Interviewer: How does a small helical protein grip a surface that mixes acidic side chains, arginines and exposed loop backbone? That is the problem posed by this site on a bacterial low molecular weight protein arginine phosphatase.

The target is: MELLRVLFVCTGNICRSPMAEGLARHHAVRRGIPLSCASAGVGARSDLPASENGVQALRAKGVDIAEHRSQRIDGAQIEWADLIVAMEEEHRLAVREIPESTGKSVVLLSEWAGERPLGPGITDPIGGSPAEYARTADEIEGYIKRALARL

The starting minibinder, 64 residues long, is: SIFEEFFDEIRRTMRSAEDYYRAFLRAFREIARTSRSDEEYLRDYRELRRVLRKNARYYLKLAA

Co-folded model of the target and the binder:
Amino acid sequence: MELLRVLFVCTGNICRSPMAEGLARHHAVRRGIPLSCASAGVGARSDLPASENGVQALRAKGVDIAEHRSQRIDGAQIEWADLIVAMEEEHRLAVREIPESTGKSVVLLSEWAGERPLGPGITDPIGGSPAEYARTADEIEGYIKRALARL
Amino acid sequence: SIFEEFFDEIRRTMRSAEDYYRAFLRAFREIARTSRSDEEYLRDYRELRRVLRKNARYYLKLAA
């Protein structure tokens, strides 16, 4: 399998997509899958750390995202990606308005896992408890594992 | 809040799910652009997300 470049996209790039990036990188290494991961936000402010509850949720899984810094999605990242994985339908819509996305594969995380979406996607845990972030991390990890198993 | 008032007005003029998403996306982009500090951005982000959740019934049905 050749290197696959995956861009995870949410709104702020401080909660969901940094967790997805970290979990995908971690599990790809463990499975011997050549995966290069990045993440960005469609309404992000640059250079913010990941939310502390998200950092802690991934630390509990042995995954370190403490060095993450948020970035706003741009055409160069889209051109770099082989696959764009959106956390919610709103992120897919936003990506499709960027000209460089024409012809690119843009899927929900659940679709990449081979499942039918049951709603708009992965709920933003911002402002929530550590338990809410942990549940979000578990949901993302489940999809990541299933998606990687399909490669 | 000012976000609630804005989206009450927008709700009266929306024609499709895509219009609703674009209105919220514009709002997220605006606070990212205009906030004077990271702290102000995060505060406004949380409030905007709260407003979205308050309207989630309408929003989620359109996204499904």

Designer: Binder helix 2 lies along the target's E90, L93, A94 and E97, while helix 3 meets loops bearing T11, R45 and D124. Every structure and effect here comes from computed predictions, with no experiment to confirm it.

Interviewer: What does E9R/L52K do to the binder?

Designer: It gives a better predicted binder and becomes the baseline. Position 9, in helix 1, has no steady target contact either way. In helix 3, L52 has none either, but K52 forms a salt bridge with target E90. Binder R49 gives up its links to target E90 and T11, leaves the like-charged R16, and hydrogen-bonds to the D124 backbone. The lysine plausibly helps, though the mutations aren't tested separately.

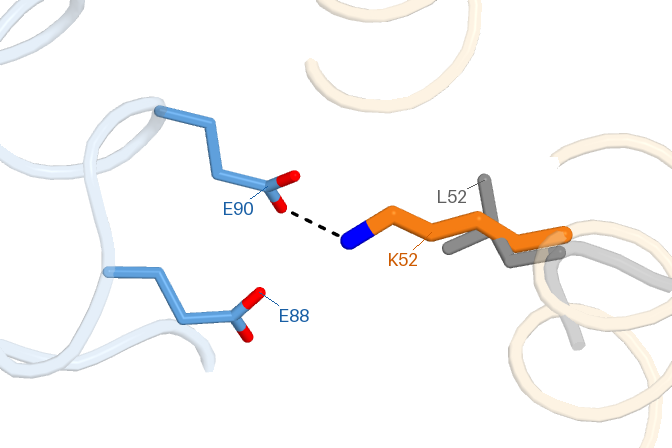
L52K beside target E88 and E90, with the old side chain gray, the new one orange and target residues blue. Throughout, dashed lines are the polar contacts of just the one model drawn; the description keeps to bonds found in a majority of the models.

Interviewer: And R49N, also in helix 3?

Designer: This variant is a better predicted binder too, so we keep it. Arginine bonds to the backbone of target D124; asparagine bonds to the backbone of both D124 and I126 and nestles against them. Binder K52 also reaches target E88. A short amide seems to fit this loop more comfortably.

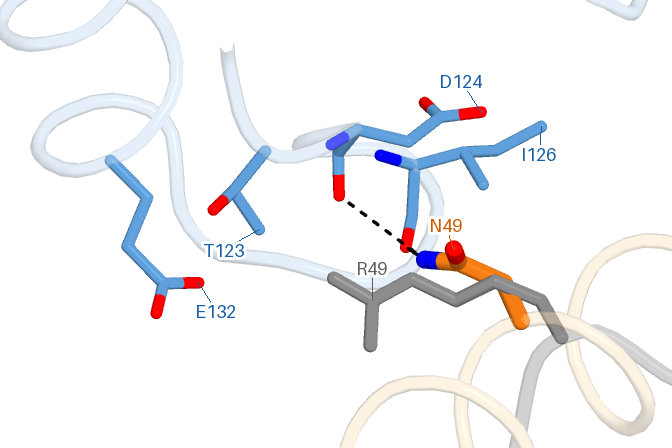
R49N with target T123, D124, I126 and E132.

Interviewer: What about Y41Q/N49S?

Designer: The pair makes a far poorer predicted binder. In the baseline, Y41 of helix 3 hydrogen-bonds to the target's G43 backbone and rests on R45 and L48, while N49 holds the D124 loop. The variant has no reliable modelled placement, and this result alone can't apportion the blame.

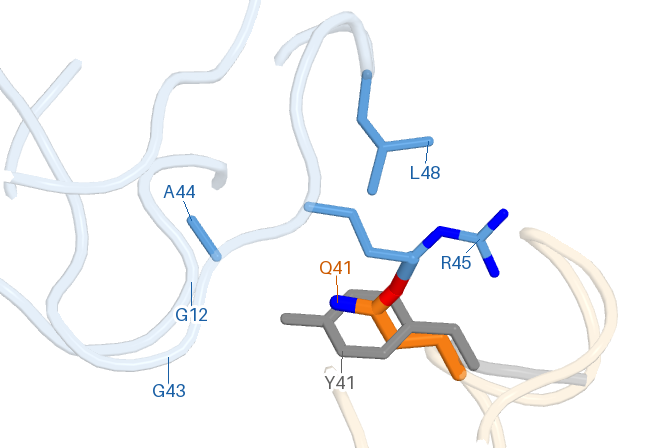
Y41Q with target G12, G43, A44, R45 and L48.

Interviewer: And Y41Q by itself?

Designer: Again it is a far poorer predicted binder, with no trustworthy docking, so this mutation is enough to do the damage. Glutamine can hydrogen-bond, but presumably can't replace a broad ring lying against target R45 and L48. Y41 stays.

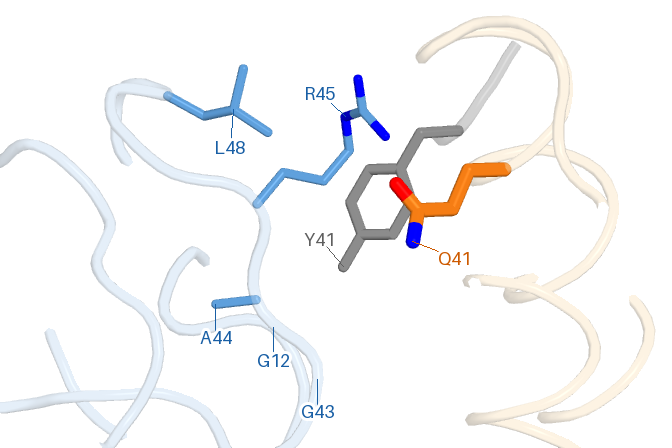
Y41Q alone, with target G12, G43, A44, R45 and L48.

Interviewer: How does F28L fare, in helix 2?

Designer: It yields a much poorer predicted binder. Phenylalanine sits against target T11; leucine touches T11, V42 and G43, while binder A32 loses its backbone hydrogen bond to target R45. Touching more residues needn't mean fitting better, and the flat ring may fill this space in a way branched leucine can't.

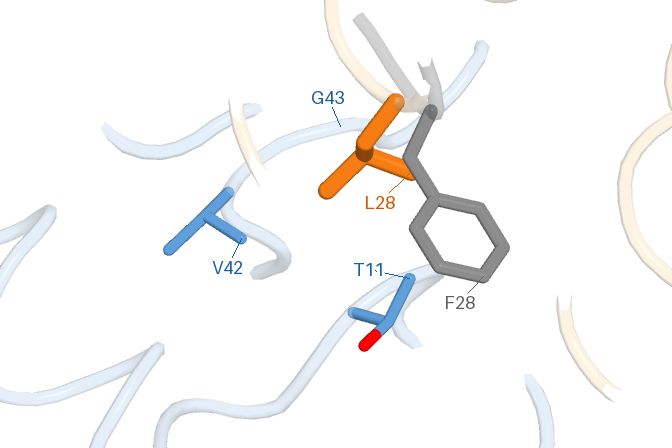
F28L with target T11, V42 and G43.

Interviewer: What about L25A, a turn back along that helix?

Designer: That is a better predicted binder, and the new baseline. Leucine contacts target V42 and A94, whereas alanine sits against E90. Binder F28 now meets E90 too, A32 meets target G43, and R26 pairs with target E97, although binder R29 and N49 each lose a hydrogen bond to target backbone. My inference is that less bulk lets the helix settle more favorably.

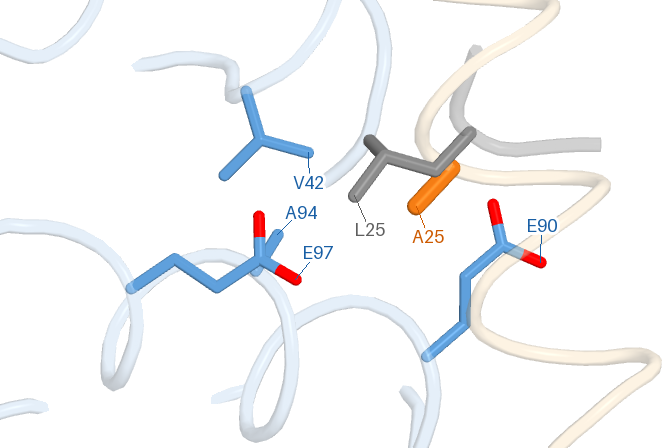
L25A with target V42, E90, A94 and E97.

Interviewer: What happens with F24M/N49S?

Designer: We get a poorer predicted binder and keep the baseline. Position 24, in helix 2, only grazes target E90 with either side chain. Serine loses asparagine's hydrogen bond to the target's D124 backbone and scarcely reaches D124 or I126. It may be too short, but the methionine could also contribute.

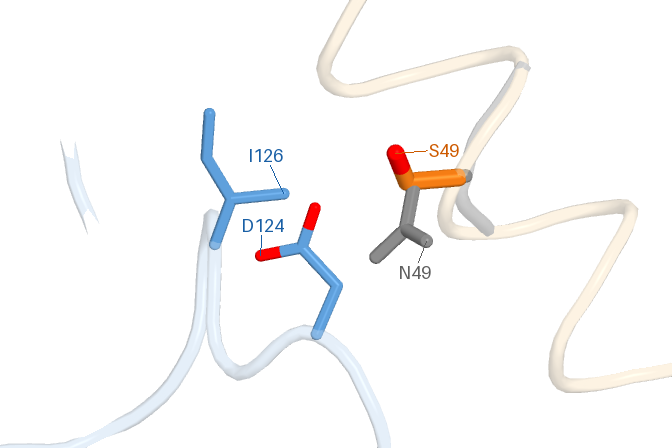
N49S with target D124 and I126.

Interviewer: And F24H/A25Y?

Designer: This is also a poorer predicted binder. H24 still just brushes target E90. Y25 spreads beyond alanine's E90 contact to L93, A94 and E97, hydrogen-bonding to the last. Yet binder F28 loses target E90, Y41 loses A44, and L60 loses P120. That fits bulk at 25 displacing other contacts, although the histidine's share is unknown.

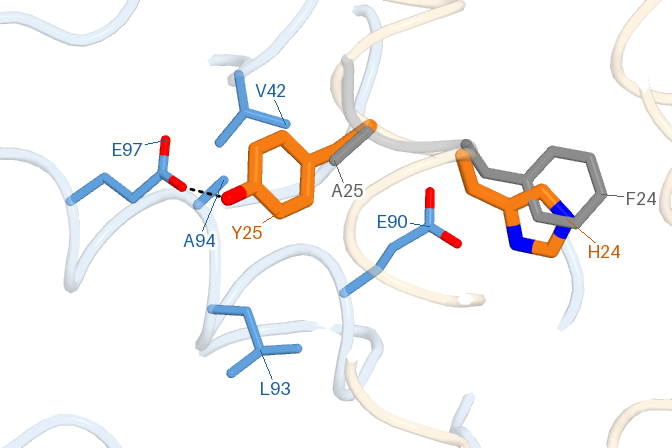
A25Y and F24H with target V42, E90, L93, A94 and E97.

Interviewer: What does F28P do?

Designer: It makes a far poorer predicted binder. Proline keeps the contact with target T11 but lacks phenylalanine's reach to E90. It also has no backbone NH for helical hydrogen bonding, so it may distort helix 2 as well as removing the ring.

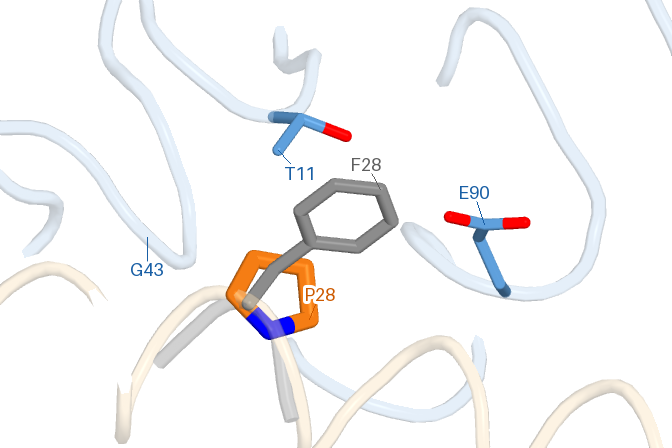
F28P with target T11, G43 and E90.

Interviewer: How about L42Q in helix 3?

Designer: It is a comparable predicted binder, and the baseline stands. Both leucine and glutamine only skim target I14 and L48, which probably explains why polarity matters little here.

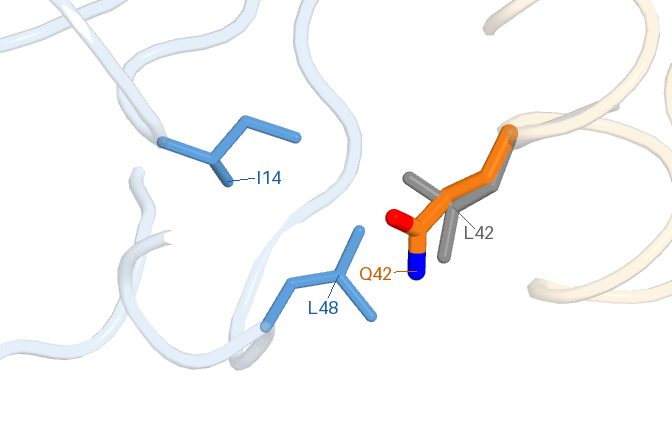
L42Q with target I14 and L48.

Interviewer: And R29S, in helix 2?

Designer: The variant is neither a better nor a poorer predicted binder, so it isn't adopted. Arginine's salt bridge to target E97 goes, and serine makes only glancing contact with V42, G43 and R72. The bridge looks dispensable, perhaps because binder R26 also pairs with E97.

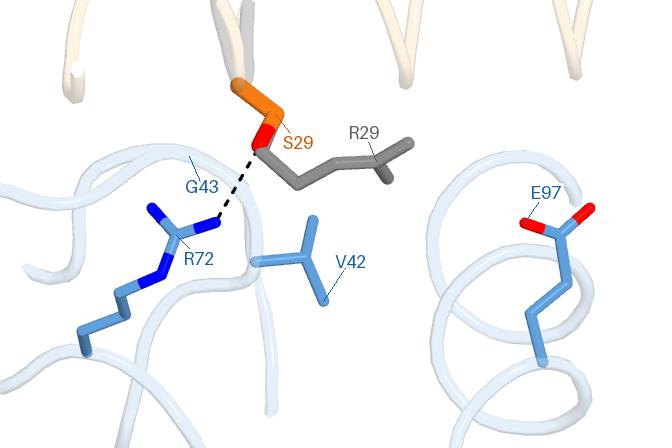
R29S with target V42, G43, R72 and E97.

Interviewer: What comes of F28Y/S35A?

Designer: An essentially equivalent predicted binder, leaving the baseline in place. Tyrosine retains phenylalanine's contacts with target T11 and E90, supporting the idea that the ring matters. Loop position 35 bonds to target R45 through its own backbone, which alanine can do just as serine does.

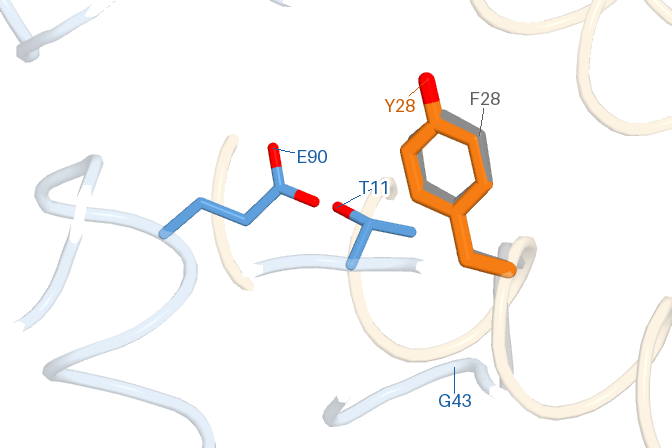
F28Y with target T11, G43 and E90.

Interviewer: What about L60E, near the end of helix 3?

Designer: As a predicted binder it is about level, and isn't carried forward. Glutamate leans on target P120 as leucine does, so this contact apparently doesn't demand a hydrophobic residue.

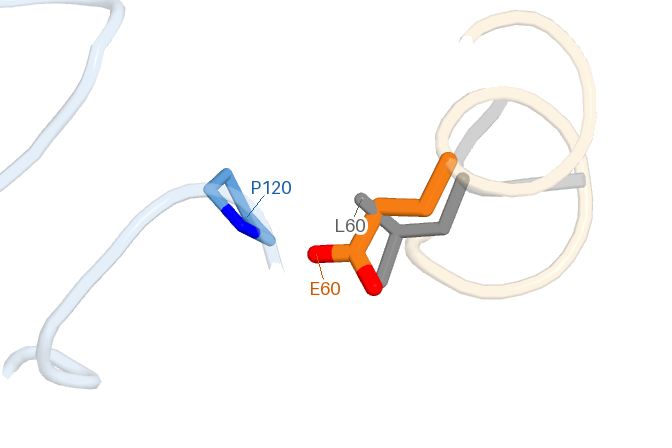
L60E with target P120.

Interviewer: How does F28L behave now that the baseline has A25?

Designer: It is still a far poorer predicted binder. Leucine holds target T11 but loses E90. Along helix 2, R22, A25 and R26 also lose their respective contacts with target L93, E90 and E97. The ring seems to help seat the helix.

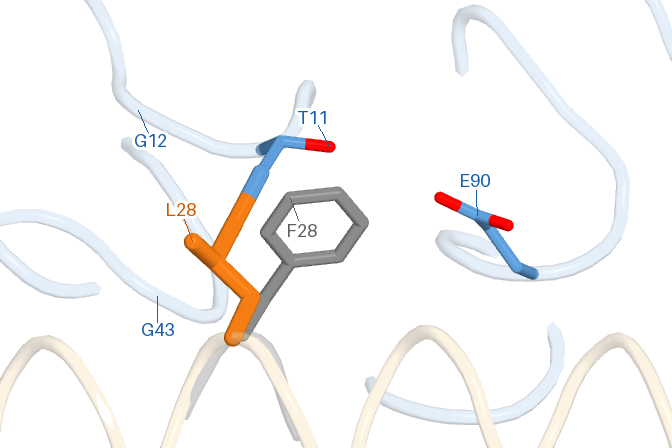
F28L with target T11, G12, G43 and E90.

Interviewer: And the combination F28L/R29E?

Designer: That too is a much poorer predicted binder. L28 again keeps target T11 without E90. E29 gives up arginine's bridge to target E97 and hardly touches V42 or R72. Since F28L is so costly alone, we can't blame the charge reversal, but it brings no rescue.

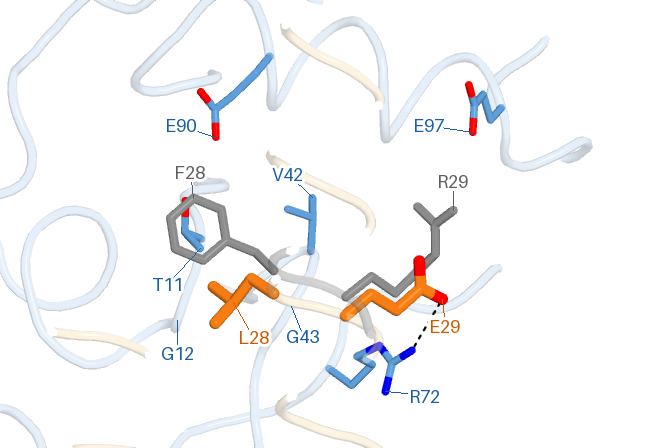
F28L and R29E with target T11, G12, V42, G43, R72, E90 and E97.

Interviewer: What does D38R do, at the start of helix 3?

Designer: It is a similar predicted binder, so D38 stays. The salt bridge to target R45 disappears, while contact with L48 remains. Binder S35 gains a hydrogen bond to R45, which may compensate, though the contacts don't fully explain why reversing the charge costs so little.

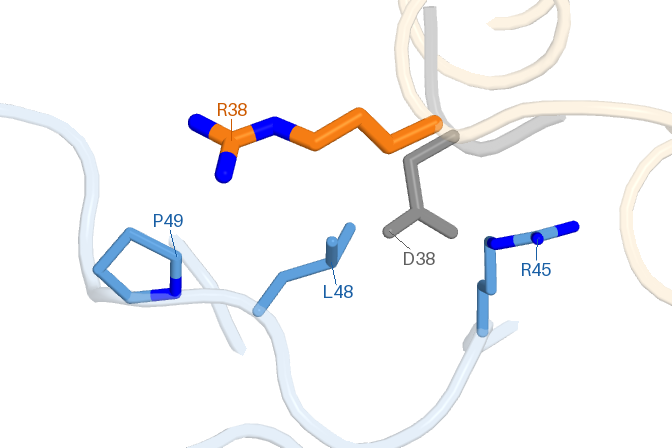
D38R with target R45, L48 and P49.

Interviewer: Where does that leave the design?

Designer: The best variant carries E9R/L25A/R49N/L52K. It is a far better predicted binder than the start, with a confidently modelled interface.

Its sequence is: SIFEEFFDRIRRTMRSAEDYYRAFARAFREIARTSRSDEEYLRDYRELNRVKRKNARYYLKLAA

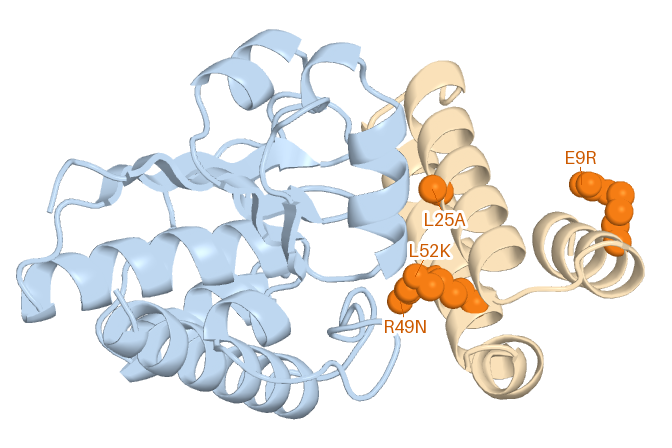
The final complex, with the target pale blue, the binder pale orange and side chains that differ from the start as orange spheres.

Interviewer: So what does this target want from a binder?

Designer: The predictions favor an aromatic ring at binder position 28, against target T11 and E90, and tyrosine at 41, against the G43 to L48 loop. They favor small alanine at 25, asparagine at 49 to meet the target's D124 backbone, and probably lysine at 52 between target E88 and E90. Binder Y21, Y45 and R53 also make extensive modelled contact, but are never varied.

Binder positions 29, 38, 42 and 60 tolerate the substitutions tried, even where a salt bridge is lost. The predictions argue against leucine or proline at 28 and glutamine at 41, and more tentatively against bulk at 25 or serine at 49.